A helical minibinder against a bacterial DUF2442 protein

The starting design was a 71-residue minibinder that rested its second and fourth helices, along with nearby loops, against a bacterial DUF2442 domain-containing protein.

Target sequence: MFYKVRDVKPCSNYELLVSFMNGETKLYAVAPLFRKWKPFEMLQSTKGLFEQVKVDAGGYGISWNDEIDLSCNELYHNGVPAR

Starting binder sequence: NSGERALAAVRRFADEHISDPEDRREMVELALEVMEYERSAERVARAVAMPGMRPHRVLGLMHRLLLAQRQ

Predicted starting complex, target first:
Amino acid sequence: MFYKVRDVKPCSNYELLVSFMNGETKLYAVAPLFRKWKPFEMLQSTKGLFEQVKVDAGGYGISWNDEIDLSCNELYHNGVPAR
Amino acid sequence: NSGERALAAVRRFADEHISDPEDRREMVELALEVMEYERSAERVARAVAMPGMRPHRVLGLMHRLLLAQRQ
């Protein structure tokens, strides 16, 4: 099952507020990935980049650029309910 | 032909990278729509051949191509 993303909002402390097409909303913490995935270090070191996140066509993921992205299922399974 | 080869490449990619049968079918069905357009078929064939390519990136590419084709 692809839990497709409807909308993403960058929040403080490198958190994302993610709305899914199924009506669910989750908070996803990006900061733990800075140590795990080298390309993600750029989100911390480059001013304004984190806020540039966009939903990919079809909602199958989100991207900051061609090198930094997350799948919809990563966001869904590892996010926490935001209500 | 190039469309047939591209579709076969997508089927192999889906079989190799996607375990859920319904998710594999979703990718293949989207690929069938994209393969009606030769330039799009070529782009998809190149994408699925890239080392480290992930399924959600392929799905996003195909969706983008279909949006552009419906103009």

On the binder, D20 and D23 hydrogen-bonded to the backbone of target M1, and E26 reached target F2, K4 and Y60. From helix 4, L59 lay against target F2 and Y60, while H63 and R64 sat by target A57. Binder R54, H56 and R57 gathered around target D69. All structures and effects described here were computed by comparing predicted interfaces, and none was measured. Each design was made from, and judged against, the best one so far, called the reference.

The replacement R64L left computed binding about the same. Leucine leaned on target A57 as arginine had, suggesting that this contact needed no charge. The reference kept R64.

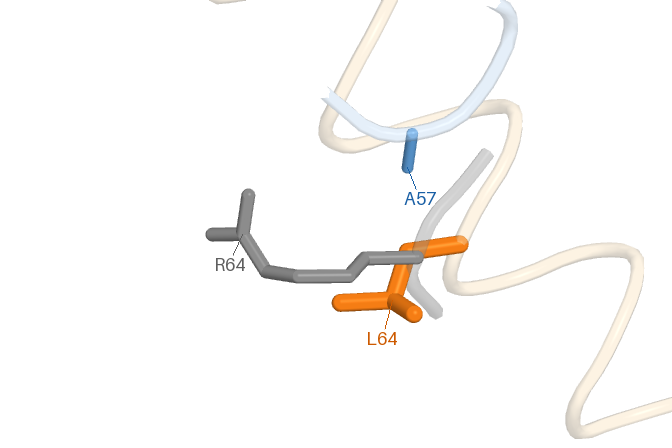
R64L beside target A57, with the old side chain gray, the new one orange and the target blue. Throughout, dashed lines are the polar contacts of just the one model drawn; the text counts only contacts that most of the models share.

With L67E, computed binding went up, and this design became the reference. The leucine in helix 4 had made no lasting contact, and glutamate only brushed target A57, so the contacts did little to explain the gain.

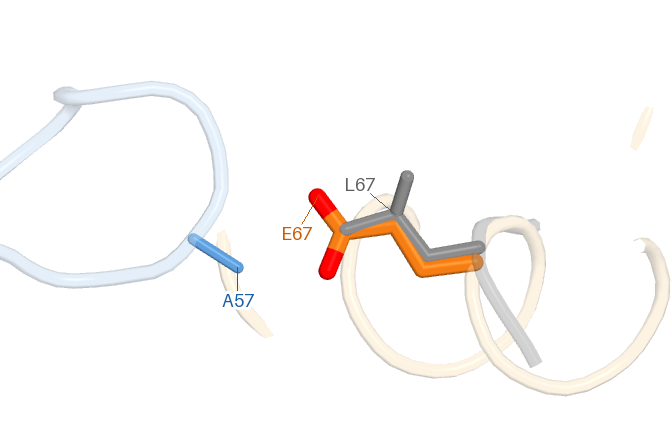
L67E with target A57.

E26D+R54Q was predicted to bind far worse, and no reliable complex emerged. E26 had formed a salt bridge with target K4, hydrogen-bonded to Y60 and lain against both F2 and Y60. Aspartate, one carbon shorter, may have fallen short of these partners, although the change at binder R54 could also have been responsible.

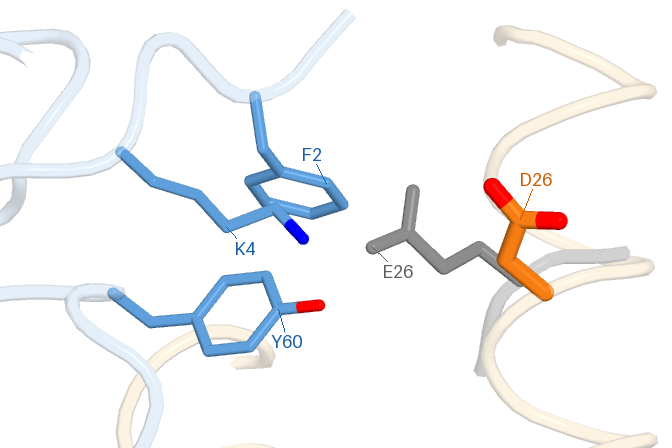
E26D with target F2, K4 and Y60.

L59W+R64T sent computed binding sharply down and left the binder's placement uncertain. L59 had nestled against the rings of target F2 and Y60, where tryptophan might have been too bulky. Threonine also shortened the side chain facing target A57, and the two effects could not be separated.

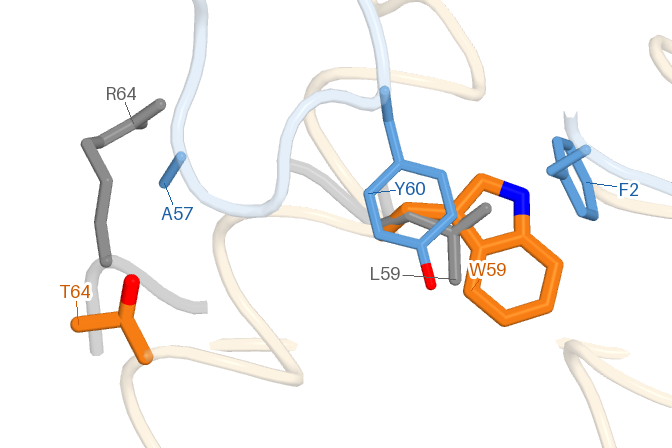
L59W+R64T with target F2, A57 and Y60.

For L59I+H63Y, the prediction was much weaker binding, with no dependable arrangement of the chains. Isoleucine is as hydrophobic as leucine but branches nearer the backbone, which may have spoiled the fit against target F2 and Y60. Tyrosine simultaneously enlarged the ring lying over target A57, G58 and Y60.

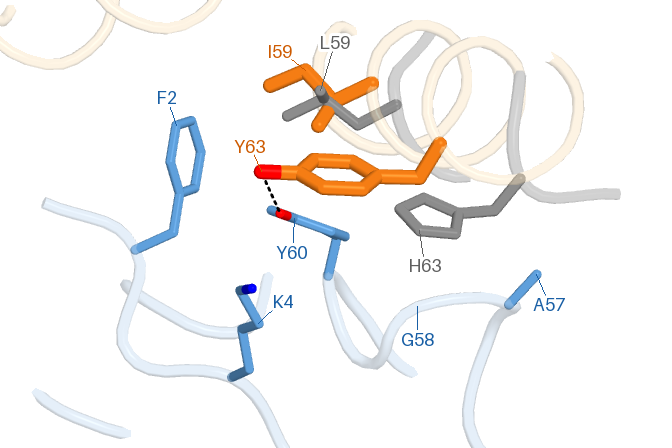
L59I+H63Y with target F2, K4, A57, G58 and Y60.

R54I alone was expected to hurt greatly, and the model could not place the binder with confidence. In the reference this loop arginine only grazed target S71, too little to account for the loss. Its starting salt bridge with target D69 hinted that its charge mattered, or isoleucine may have suited the loop poorly.

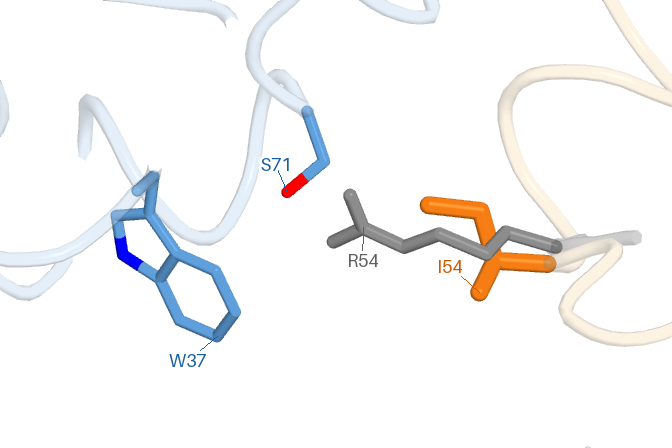
R54I with target W37 and S71.

A8E+L65Y lowered computed binding. Neither position, in helices 1 and 4 respectively, held a contact with the target before or after, and binder R57 actually settled closer against target D69. The cause was presumably indirect, perhaps in the packing of the binder's own helices.

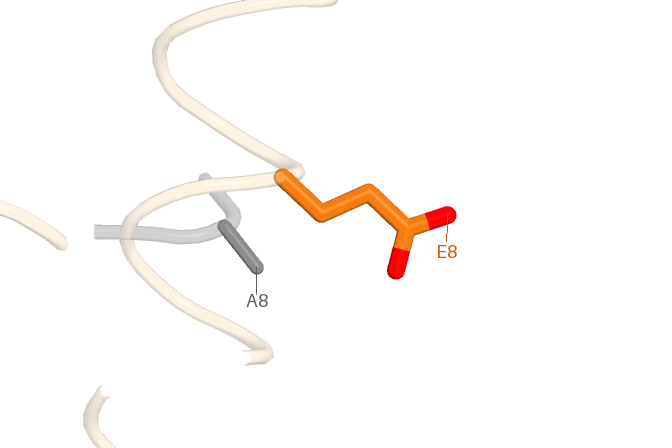
A8E, with no target residue near enough to be drawn.

Computed binding fell steeply with R57G+L59R, which yielded no trustworthy complex. Glycine removed a side chain that had skimmed target D66 and D69, and it tends to destabilize helices. Arginine brought a charge to the hydrophobic contact with target F2 and Y60. Either could have been costly.

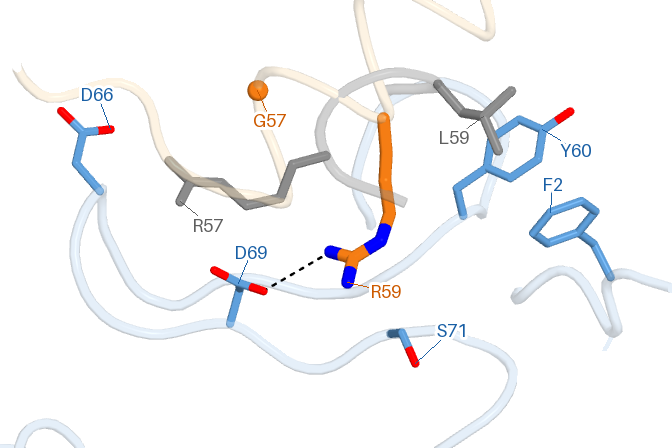
R57G+L59R with target F2, Y60, D66, D69 and S71.

The design carrying R57Y+H63Q was predicted to bind worse. Y57 stayed in marginal contact with target D66 and D69 but offered them no positive charge. Q63 kept target A57 and G58 while losing Y60, possibly for want of a ring. Elsewhere, binder L30 met target Y60, and binder R64 left target A57.

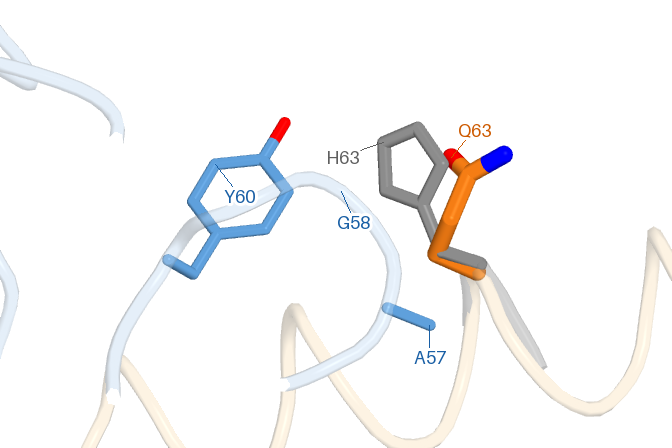
H63Q with target A57, G58 and Y60.

D23I+L61I was expected to hurt severely, and its docking could not be established. D23 had hydrogen-bonded to the backbone of target M1 and rested on M1 and F2, whereas L61 had no regular partner on the target. Two side chains branching close to the backbone may have strained the helices or crowded the fit.

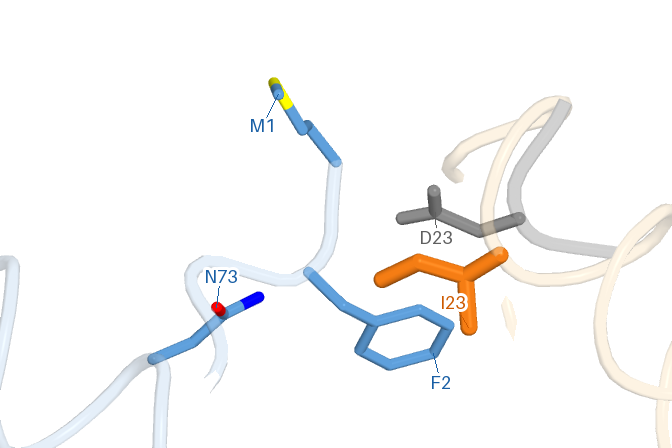
D23I, laid onto the earlier design's pose, with target M1, F2 and N73.

L30M+H63Y raised computed binding and became the reference. Y63 covered target A57, G58 and Y60 as histidine had, perhaps more fully with its larger ring, and M30 just reached target Y60. Binder H56 gained contact with target L70, while binder R57 added a salt bridge and a backbone hydrogen bond to target D66. Neither replacement could be credited alone, but tyrosine's acceptance here pointed to L59I as the likelier liability in L59I+H63Y.

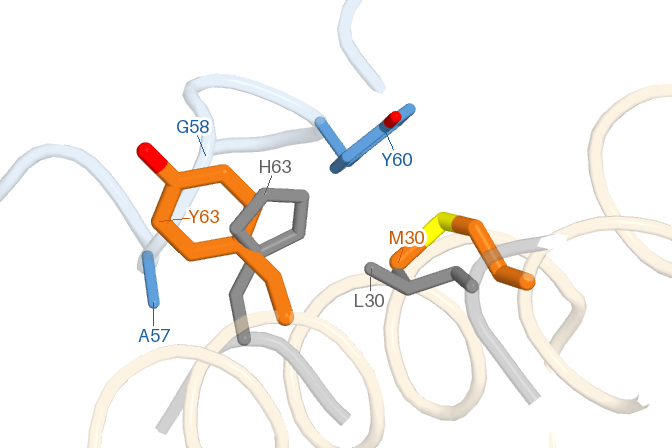
L30M+H63Y with target A57, G58 and Y60.

A8E by itself made no appreciable difference to computed binding and was not kept. The position remained away from the target, although binder R57 lost its salt bridge with target D66. This suggested that L65Y had caused the earlier paired loss, though the reference had since changed.

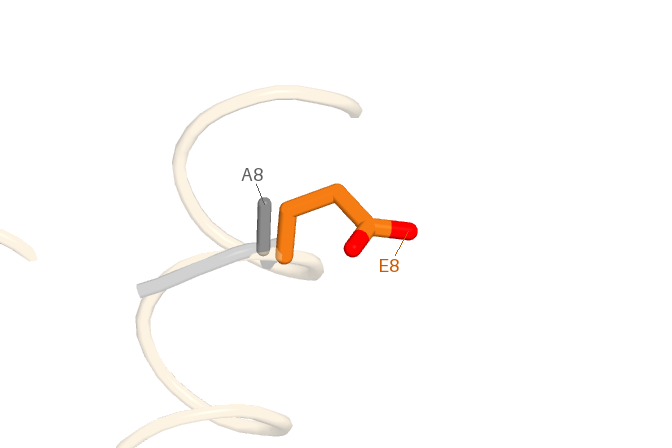
A8E, too far from the target for any of its residues to appear.

R57Y on its own was predicted to bind worse. Arginine had bridged to target D66 and D69, whereas tyrosine hydrogen-bonded to target S63 and D69 and lay against D69. Binder E26 also lost its polar links to target K4 and Y60, and binder H56 left target L70. The ring may therefore have shifted the wider interface.

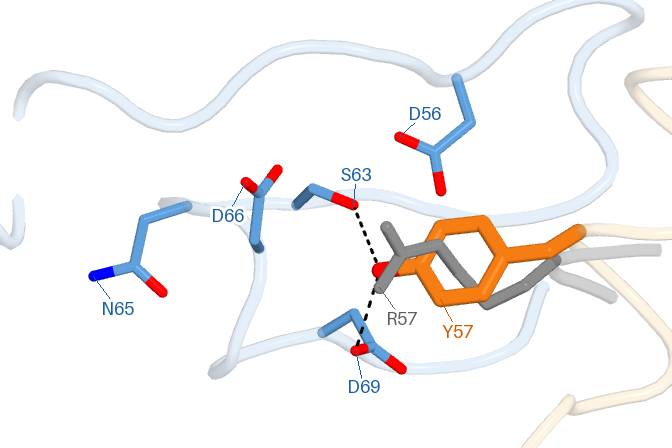
R57Y with target D56, S63, N65, D66 and D69.

With R54K+L59F, computed binding dropped a long way. Lysine preserved the salt bridge that R54 made with target D69 in this reference, and phenylalanine still touched target F2 and Y60. However, the bridges from binder E26 to target K4 and from binder R57 to target D66 disappeared. A bulkier residue 59 might have pried the surfaces apart, but lysine's share was unknown.

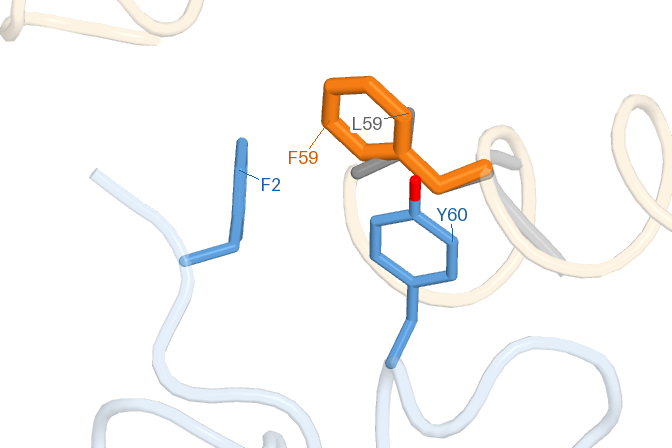
L59F with target F2 and Y60.

D20Y+R57H was expected to hurt considerably. Tyrosine gave up the hydrogen bond from the binder's loop to the backbone of target M1. Histidine, shorter than arginine and mostly neutral, hydrogen-bonded to target D69 but made neither salt bridge, and binder H56 lost target L70. Both ends of the interface appeared to have loosened.

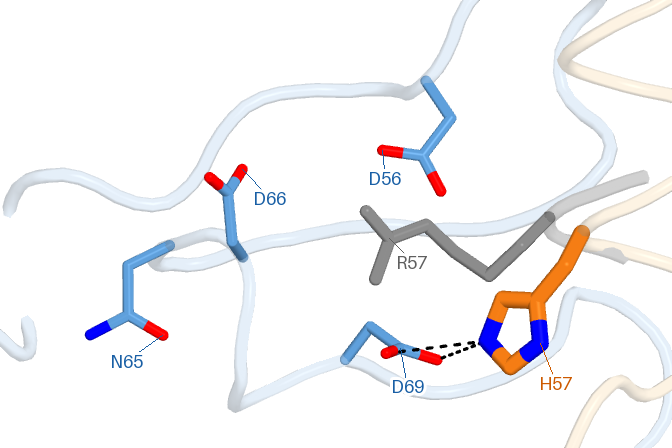
R57H with target D56, N65, D66 and D69.

Computed binding rose with D23A+R25A, which became the reference. A23 still rested on target M1 and F2 without the hydrogen bond, binder E22 moved against M1, and position 25 stayed clear of the target. Alanine's small size and preference for helices may have helped helix 2 sit snugly. Binder R57 lost its bonds to target D66 and D69, so those were evidently dispensable in this design.

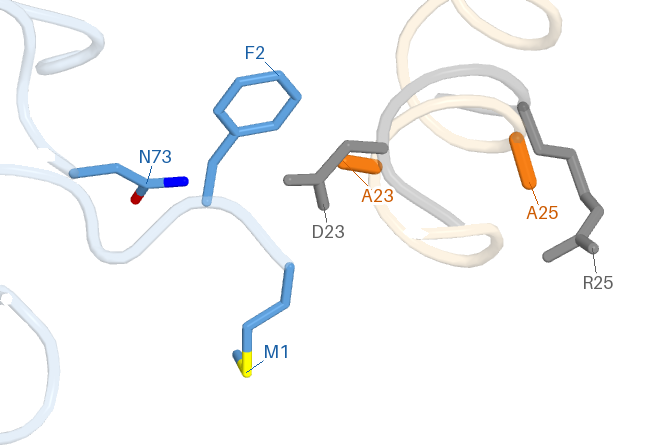
D23A+R25A with target M1, F2 and N73.

This design, combining D23A+R25A+L30M+H63Y+L67E, was the best overall. It was predicted to bind far better than the start, through a confidently modelled interface.

Final binder sequence: NSGERALAAVRRFADEHISDPEARAEMVEMALEVMEYERSAERVARAVAMPGMRPHRVLGLMYRLLEAQRQ

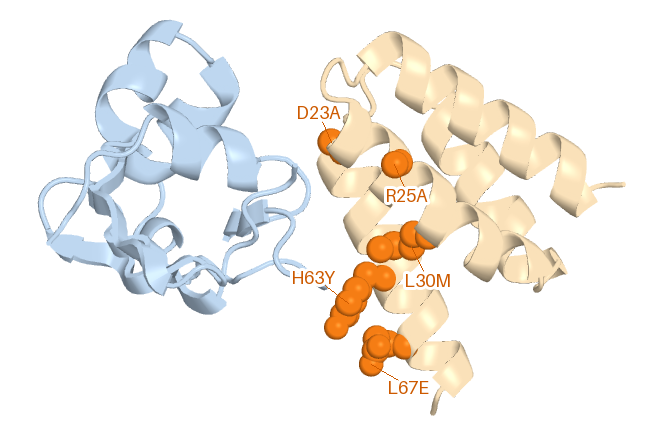
The final complex, with the target pale blue, the binder pale orange and the side chains that differ from the start as orange spheres.

The predictions favored a closely fitted cover over target F2 and Y60, supplied by binder L59 and E26, with M30 against Y60 and Y63 extending over target A57 and G58. At target M1 they favored a hydrogen bond from D20 and a small residue at 23. Charge was matched at the edges, with E26 facing target K4, and R54 joining H56 at target D69. E67 was also preferred, for unclear reasons, while position 64 accepted arginine or leucine. Every design that changed L59, E26, R54 or D20 fared much worse, though only R54I was tested alone. The predictions also argued against rings at 57, even though arginine's salt bridges there came and went, and cautioned against treating positions without target contacts, such as 61 and 65, as free to change.